# Antibody design against the HMG box domain-containing protein of Ditylenchus dipsaci

Target sequence (residues cited without a prefix): MAKAAKKKVDAAGDSDSPKKAIKRVKKSKEGPKRAMSAYMYWFIENRPRIAESCSGPEVMKAAGAEWKTVEDKSKWEKLAADDKKRFQDESAS

Starting Fv (heavy chain H: and light chain L:, each numbered sequentially): VH: EVKLLESGPGLVAPSESLSITCTISGFSVTENEVSWIRQPPGKGLEWLGVIFPSGKTRFNSLFKSRLSITRDNSKSQVFLEMDSLQTDDTAMYYCAKIDPFIGLDYWGQGTSVTVSS VL: EIVMTQSPKFMSTSIGDRVNITCKATQNVLYYFTWYQQKPGQSPQALIFLIYRRLTGVPARFTGSGSGTDFTLTINNVKSEDLADYFCLQDLLYPFTFGSGTKLEIK

Here is the predicted structure of the unmutated complex.
């Protein structure tokens, strides 16, 4: 539950996710913005370093591979959990 | 307070070289990426290149062979050099700080460069 | 390289109107998407980053929406001070690329 799935990290509303049964009534109008995943928080923070040695699509591959090797993800998981709570609170209003 | 200020030659003859200085205060050039961007008159923005905290650089391939970006850490200055200018290189030239979240978050005021005989 | 296709190129509108400006990317840019405003004689200023987050001081009538490859800047209740050029930027991959820009004018 707490660890955001890699597929949800894209924040693109990935439709191949198993959670398709959600009947969330979401208009195309403005709503609260989706929470970012732990991977996204980590990627944004680390992209400048990774981009020094890679270019183009290689940055995304290198980042994904490195994320899999990160042993302690707790910092970014906490950021994602806090953001998820913000999204839930804003959706309830 | 973050500030960037560009200083350049103003007028350059065709086929000559351009050198612009970006003078920076409020952040460290060895801890932040700095990019160069230009804007031809009445046109959109074109990203030219970046210098990373390590001192490595990366350039837009459309300009790669003509560009050099260097810096002087003790003076907090970043330099853009461009060779073989032609009239279509006439533009406002900017330096800007890169933020991991915002993108280009602080821009200089720009310096106008006209390429004319 | 990621191409950003921005439309419209020109927008003529009246004070109080609602305006939509779109950018489309040739591939997923994740959250690396920022809207800029450039008033005459000034350098660009960031308005909305991470697709939808307003910078401090940006009025709530500016909103960002979209995801992945399709993005919209909406200006509700246009005011005279909103007359500017607007640009999108992707900064996921080098080279960073901008939309071609939208000039917003009053009829």
């Amino acid at each position: 539950m707490a660890k955001a799935a890699k597929k949800k990290v894209d924040a693109a509303g990935d439709s191949d996710s198993p959670k398709k049964a959600i009947k969330r009534v979401k208009k195309s109008k403005e709503g609260p913005k989706r929470a970012m995943s732990a991977y996204m928080y980590w990627f944004i923070e680390n992209r400048p370093r990774i981009a020094e040695s890679c270019s183009g699509p290689e940055v995304m591959k290198a980042a994904g591979a490195e994320w899999k090797t990160v042993e302690d993800k707790s910092k970014w998981e906490k950021l994602a959990a806090d953001d998820k709570k913000r999204f839930q609170d804003e959706s309830a209003s | 307070e973050v500030k960037l200020l560009e200083s350049g030659p103003g007028l350059v003859a065709p086929s000559e070289s351009l050198s612009i200085t970006c003078t920076i205060s409020g952040f460290s050039v060895t801890e932040n990426e700095v990019s160069w961007i230009r804007q031809p008159p009445g046109k959109g923005l074109e990203w030219l290149g970046v210098i990373f905290p390590s001192g490595k650089t990366r350039f837009n391939s459309l300009f790669k062979s003509r560009l050099s970006i260097t810096r002087d850490n003790s003076k907090s200055q970043v330099f853009l050099e461009m060779d073989s200018l032609q009239t279509d290189d006439t533009a406002m030239y900017y330096c800007a700080k890169i933020d991991p979240f915002i993108g280009l978050d602080y821009w200089g005021q720009g310096t106008s460069v006209t390429v004319s005989s | 390289e990621i191409v950003m296709t921005q439309s419209p190129k020109f927008m003529s509108t009246s004070i109080g109107d609602r305006v939509n400006i779109t950018c489309k990317a040739t591939q997923n840019v994740l959250y690396y998407f920022t809207w800029y405003q450039q008033k005459p004689g000034q350098s660009p200023q960031a308005l909305i980053f991470l697709i939808y987050r307003r910078l401090t001081g940006v009025p709530a009538r500016f909103t960002g929406s979209g995801s992945g490859t399709d993005f919209t800047l909406t200006i509700n209740n246009v005011k005279s001070e909103d007359l500017a050029d607007y640009f999108c930027l992707q900064d996921l991959l080098y080279p960073f690329t901008f939309g071609s820009g939208t000039k917003l004018e009053i009829k």

Every structure here, and every gain, loss or tie in binding, is computed rather than measured.

## 1. H:F101Y, L:V29I and L:D91S

Together, H:F101Y, L:V29I and L:D91S are predicted to improve binding. The model cannot place the starting Fv reliably, but now finds a defined complex. In CDR-H3, H:Y101 rests against Y41, I44 and E45 and hydrogen-bonds to E45 and the Y41 backbone, plausibly through its new hydroxyl. L:S91 in CDR-L3 makes a backbone hydrogen bond to R47, while L:I29 in CDR-L1 has no lasting contact. No mutation can take sole credit, and all three pass into the current lead.

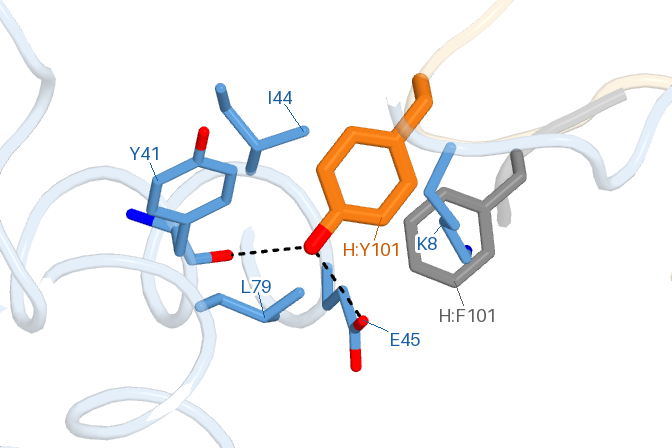
H:F101Y near Y41, I44 and E45, with the old side chain gray, the new one orange and target residues blue. Here and below, any dashes link polar atoms that lie close in one sampled model; the discussion ignores those that don't recur across predictions.

## 2. H:Y106D, L:L50R and L:S91G

Predicted affinity is far lower with H:Y106D, L:L50R and L:S91G, and the complex becomes uncertain. L:L50 in CDR-L2 grazes M36 and I44, a nonpolar patch that probably suits arginine poorly. Glycine may loosen the backbone that bonds to R47. H:Y106 has no stable target contact to lose.

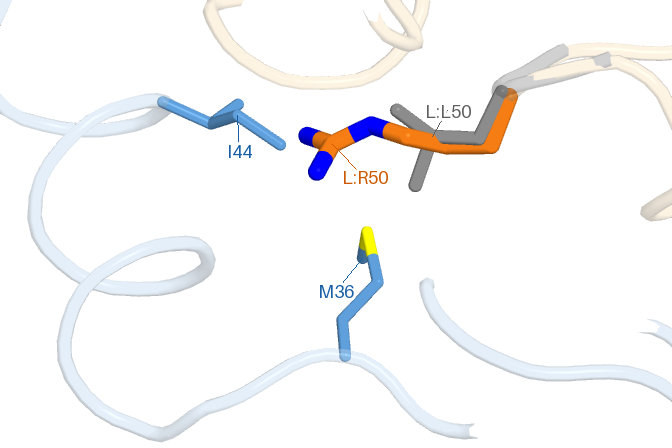
L:L50R overlaid on the earlier complex, beside M36 and I44.

## 3. L:Y31S, L:T56K and L:S91K

The calculation strongly disfavors L:Y31S, L:T56K and L:S91K, and yields no dependable binding mode. L:Y31 in CDR-L1 lies against M36 and M40, which serine is probably too small to cover. L:K91 may also bring a positive charge near R47. L:T56 in CDR-L2 does not engage the target.

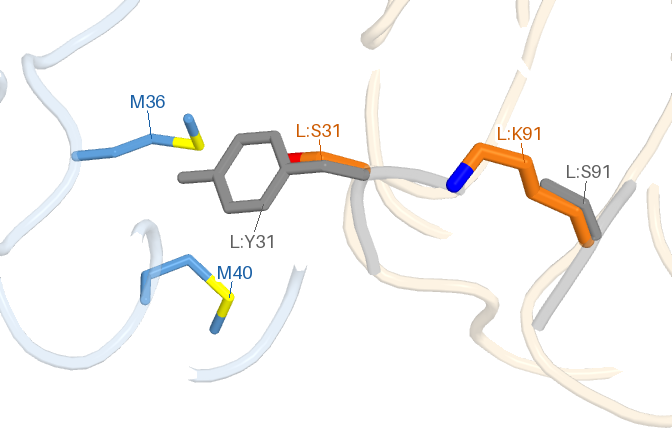
L:Y31S and L:S91K overlaid on the earlier complex, with M36 and M40.

## 4. H:F52L, L:Y31H and L:F49L

With H:F52L, L:Y31H and L:F49L, the Fv is less likely to bind, by the model. Its placement is unresolved. Two contacting rings change: H:F52 in CDR-H2 leans on E52, and L:Y31 covers the methionines. Leucine lacks a flat face and histidine is smaller and more polar, so either could fit less well. L:F49 is a framework residue without steady contact.

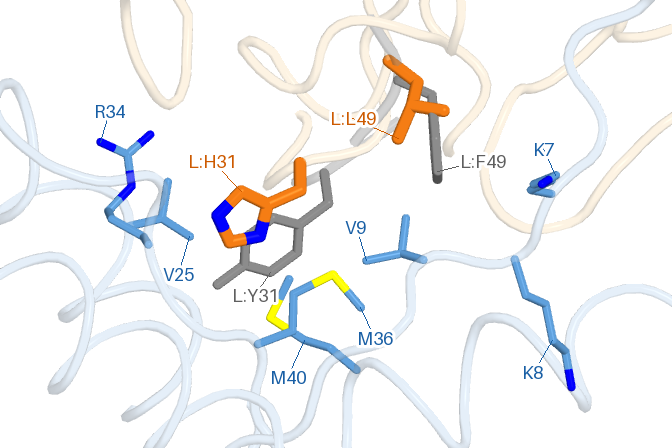
L:Y31H and L:F49L, with target residues including R34, M36 and M40.

## 5. H:E33K, L:Y31L and L:F49G

The combination H:E33K, L:Y31L and L:F49G is predicted to impair binding severely. No reliable complex emerges. The charge reversal falls in CDR-H1, where H:E33 only brushes P48. Leucine keeps L:31 hydrophobic but may not match the ring's reach over M36 and M40, and a framework glycine could weaken support for CDR-L2.

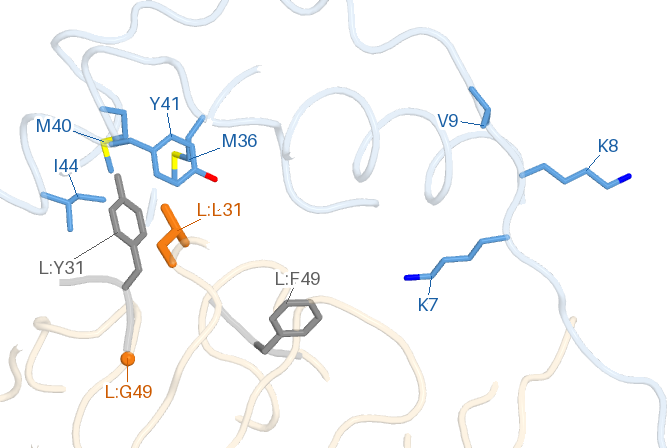
L:Y31L and L:F49G, with target residues including M36, M40, Y41 and I44.

## 6. H:I102D, L:Y31F and L:T56Q

H:I102D, L:Y31F and L:T56Q are predicted to be deleterious as a set, leaving the docking in doubt. Of the replaced residues, only L:Y31 holds a steady contact, and phenylalanine preserves its ring. The contacts do not explain the loss, though the missing hydroxyl or a new charge beside H:Y101 could matter.

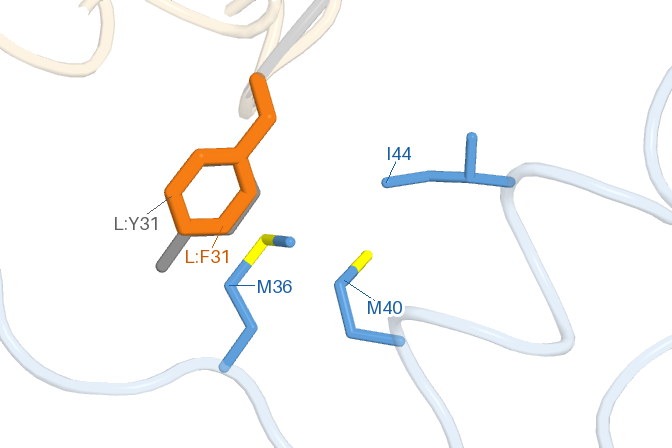
L:Y31F overlaid on the earlier complex, near M36, M40 and I44.

## 7. H:P53Y, H:I102K and L:Y52D

Predicted affinity falls with H:P53Y, H:I102K and L:Y52D, and the model loses confidence in the complex. L:Y52 in CDR-L2 lies along K33, and an aspartate that might pair with this lysine does not rescue the set. Tyrosine may be too bulky where H:P53 in CDR-H2 skims E52. H:I102 has no direct contact to give up.

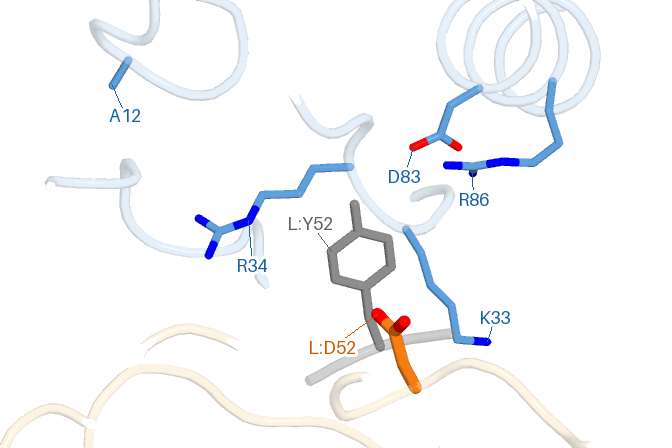
L:Y52D, with target residues including K33, R34, D83 and R86.

## 8. H:Y106S, L:F49E and L:T56I

The calculation disfavors H:Y106S, L:F49E and L:T56I. The binding mode becomes uncertain, although none of the original residues touches the target consistently. An indirect effect is plausible, since aromatics at the base of CDR-H3 and just before CDR-L2 often help the variable domains fit together.

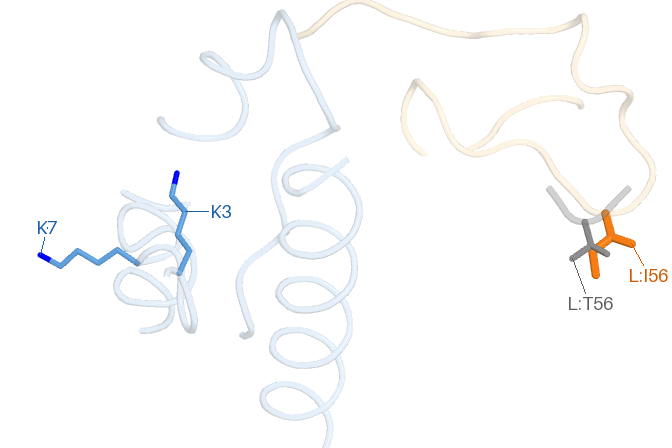
L:T56I, with K3 and K7.

## 9. L:Y52I and L:S91N

L:Y52I with L:S91N is predicted to impair binding, and the Fv has no trustworthy placement. The pair replaces the ring against K33 and enlarges the residue whose backbone bonds to R47. Branched isoleucine may sit awkwardly in CDR-L2, or asparagine may crowd CDR-L3.

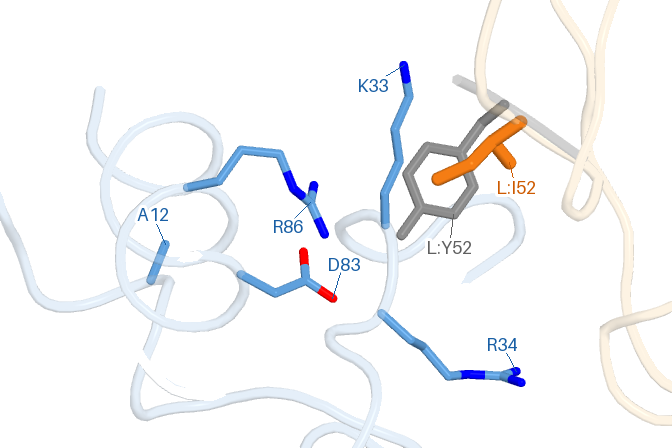
L:Y52I, with target residues including K33, R34, D83 and R86.

## 10. H:D99N and H:Y101N

The model rates a variant carrying H:D99N and H:Y101N, both in CDR-H3, much less likely to bind. It cannot settle on a complex. Asparagine can hydrogen-bond, but probably cannot span Y41, I44 and E45 as H:Y101 does. H:D99 has no steady contact, though it could shape the loop.

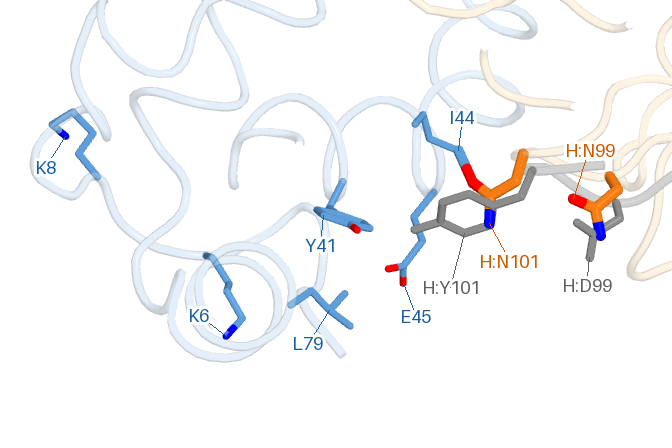
H:Y101N and H:D99N, with target residues including Y41, I44 and E45.

## 11. H:P53R and L:S91A

H:P53R and L:S91A are predicted to be neutral together. L:A91 keeps the backbone bond to R47, so that bond does not need serine's hydroxyl. H:R53 forms no salt bridge and loses proline's faint contact with E52. As the Fv shifts, H:K56 meets E52, L:L30 meets M60 and L:L93 meets G56, perhaps offsetting the loss of a hydrogen bond from L:Y32 to R47. The current lead remains that of step 1.

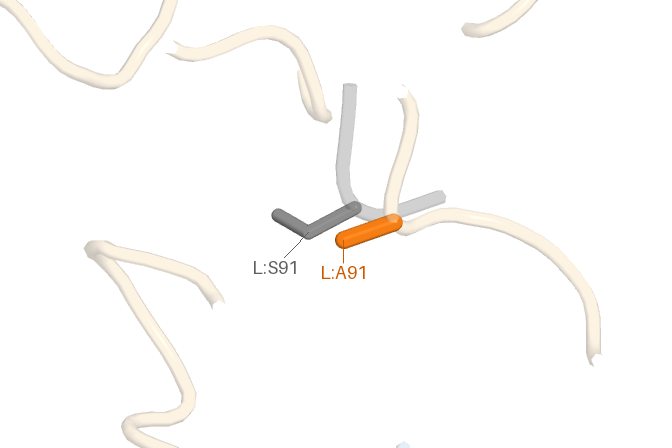
L:S91A, with no target residue close enough to draw.

## 12. L:Y32F and L:Y52S

Predicted affinity is far higher with L:Y32F and L:Y52S. In CDR-L1, L:F32 still nestles against F43, I44 and R47 but gives up tyrosine's hydrogen bond to R47. L:S52 only grazes K33.

The Fv resettles: L:L92 reaches F43, L:L93 reaches G56 and L:Y94 hydrogen-bonds to R47, while H:P100 leaves E45 and L:S91 loses its bond to R47. Trimming these side chains may let CDR-L3 seat better, though their separate effects are unknown. Both join the current lead.

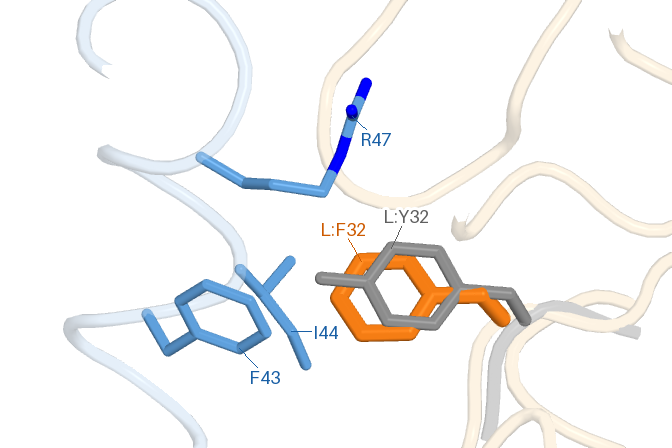
L:Y32F against F43, I44 and R47.

## 13. H:I98V, L:F33L and L:Y94H

The set H:I98V, L:F33L and L:Y94H leaves predicted affinity about unchanged. H:98 in CDR-H3 and L:33 in CDR-L1 have no stable contact before or after. In CDR-L3, histidine loses tyrosine's bond to R47 and its contact with A51. A shift may compensate, bringing H:P100 onto P48 and L:L50 onto I44 and separating the like charges of L:R53 and R86. The set is not kept.

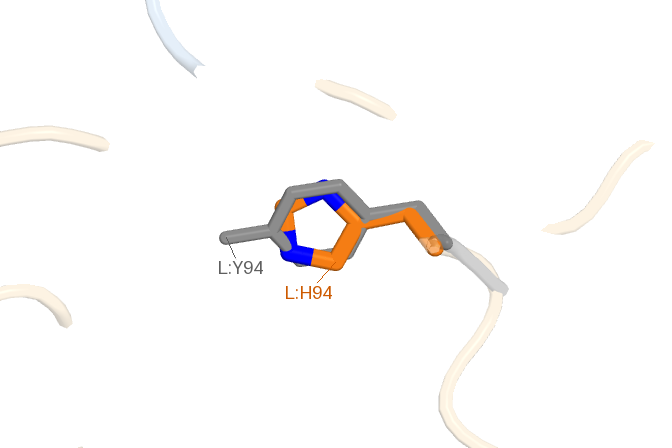
L:Y94H, with the old binder overlaid on the new complex and no target residue near enough to draw.

## 14. H:Y101W, L:Y31P and L:R53S

H:Y101W, L:Y31P and L:R53S are together disfavored by the calculation. H:W101 keeps Y41 and I44 and reaches M36 and M40, but loses E45 and its hydrogen bond. L:P31 retains the methionines but not K33. In CDR-L2, L:S53 touches K33 and forfeits arginine's hydrogen bond to Y41 and salt bridge with D83.

The Fv moves, and L:F32 and L:Y94 both release R47. New nonpolar contacts, including H:F52 on P48 and A51, apparently cannot repay the lost polar ones.

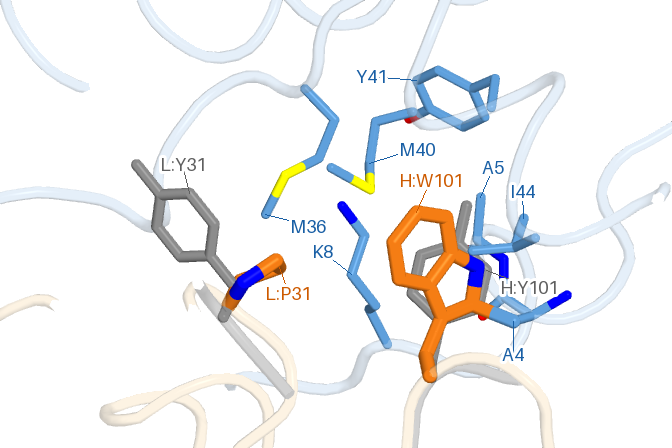
H:Y101W and L:Y31P near M36, M40, Y41 and I44, with the old binder overlaid on the new complex.

## 15. H:F52M, L:S52Q and L:L93N

The model finds H:F52M, L:S52Q and L:L93N about as likely to bind as the current lead. H:M52 preserves the contact with E52, and the longer L:Q52 lies along K33 and hydrogen-bonds to its backbone. That gain may be cancelled in CDR-L3, where L:N93 only skims G56 and a shift takes L:Y94 off R47 and A51. None is carried forward.

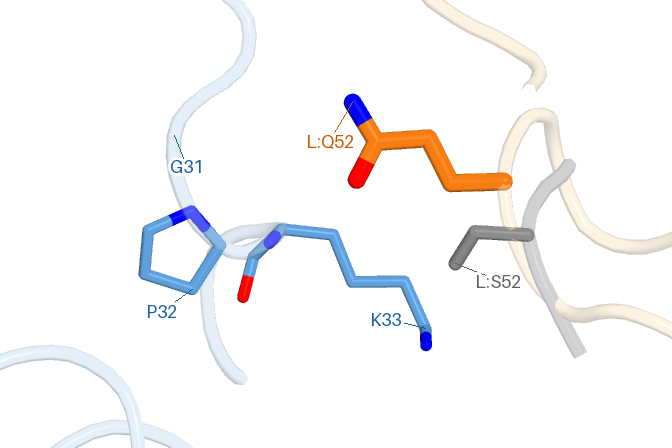
L:S52Q beside G31, P32 and K33.

## 16. H:P53V, L:F33L and L:Y94H

H:P53V, L:F33L and L:Y94H are predicted to be beneficial in combination. H:V53 brushes E52 as proline does, L:L33 makes no steady contact, and L:H94 drops the R47 bond and merely grazes A51. With the Fv repositioned, H:F52 gains A51, H:P100 gains P48 and L:R53 clears R86, although H:E33 approaches the like-charged E52.

Step 13 has the same light-chain mutations and is neutral, so the difference lies in adding H:P53V, keeping H:I98, or both. Valine may let CDR-H2 settle more closely. All three mutations are kept.

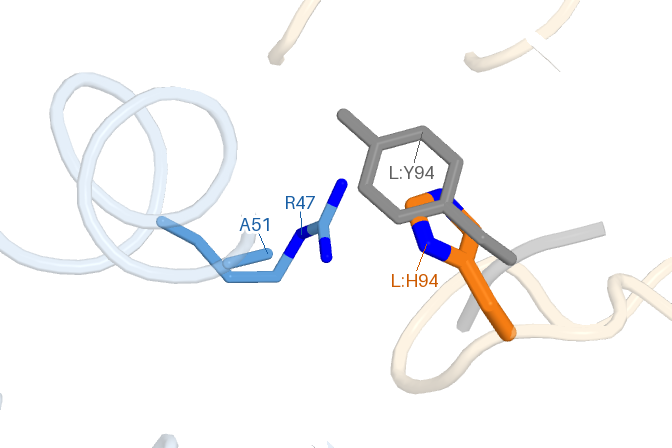
L:Y94H near R47 and A51.

## The resulting design

The best design combines steps 1, 12 and 16. Its interface is modelled with confidence, and its predicted binding is far better than that of the starting Fv.

Final Fv: VH: EVKLLESGPGLVAPSESLSITCTISGFSVTENEVSWIRQPPGKGLEWLGVIFVSGKTRFNSLFKSRLSITRDNSKSQVFLEMDSLQTDDTAMYYCAKIDPYIGLDYWGQGTSVTVSS VL: EIVMTQSPKFMSTSIGDRVNITCKATQNILYFLTWYQQKPGQSPQALIFLISRRLTGVPARFTGSGSGTDFTLTINNVKSEDLADYFCLQSLLHPFTFGSGTKLEIK

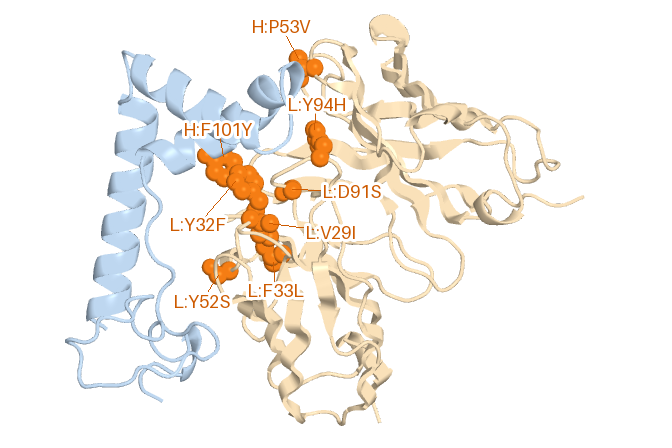
The whole complex, with the target pale blue, the binder pale orange and side chains that differ from the start as orange spheres.

## What the target wants

The predictions favor aromatic and aliphatic cover for the target's helical face. H:Y101 spans Y41, I44 and E45, L:Y31 covers M36 and M40, and L:F32 meets F43, I44 and R47. H:P100 and L:L50 add to the cover of I44, while leucines at L:30, L:92 and L:93 extend it over F43, G56, V59 and M60. H:F52 lies on A51 and E52, where methionine also appears tolerable.

Polar anchors complete the modelled interface. H:Y101 bonds to E45, L:R53 to Y41 and D83, H:S54 to E52, H:R58 to the backbones of A51 and C54, and the L:L92 backbone to R47. Tyrosine hydrogen bonds to R47 appear dispensable, and serine at L:52 and serine or alanine at L:91 fit the calculations.

The predictions argue against replacing H:Y101, L:Y31 or L:R53, putting a charge at L:50, enlarging L:91, or stripping the aromatics at L:49 and H:106. These cautions come from combined mutations, so each remains an inference.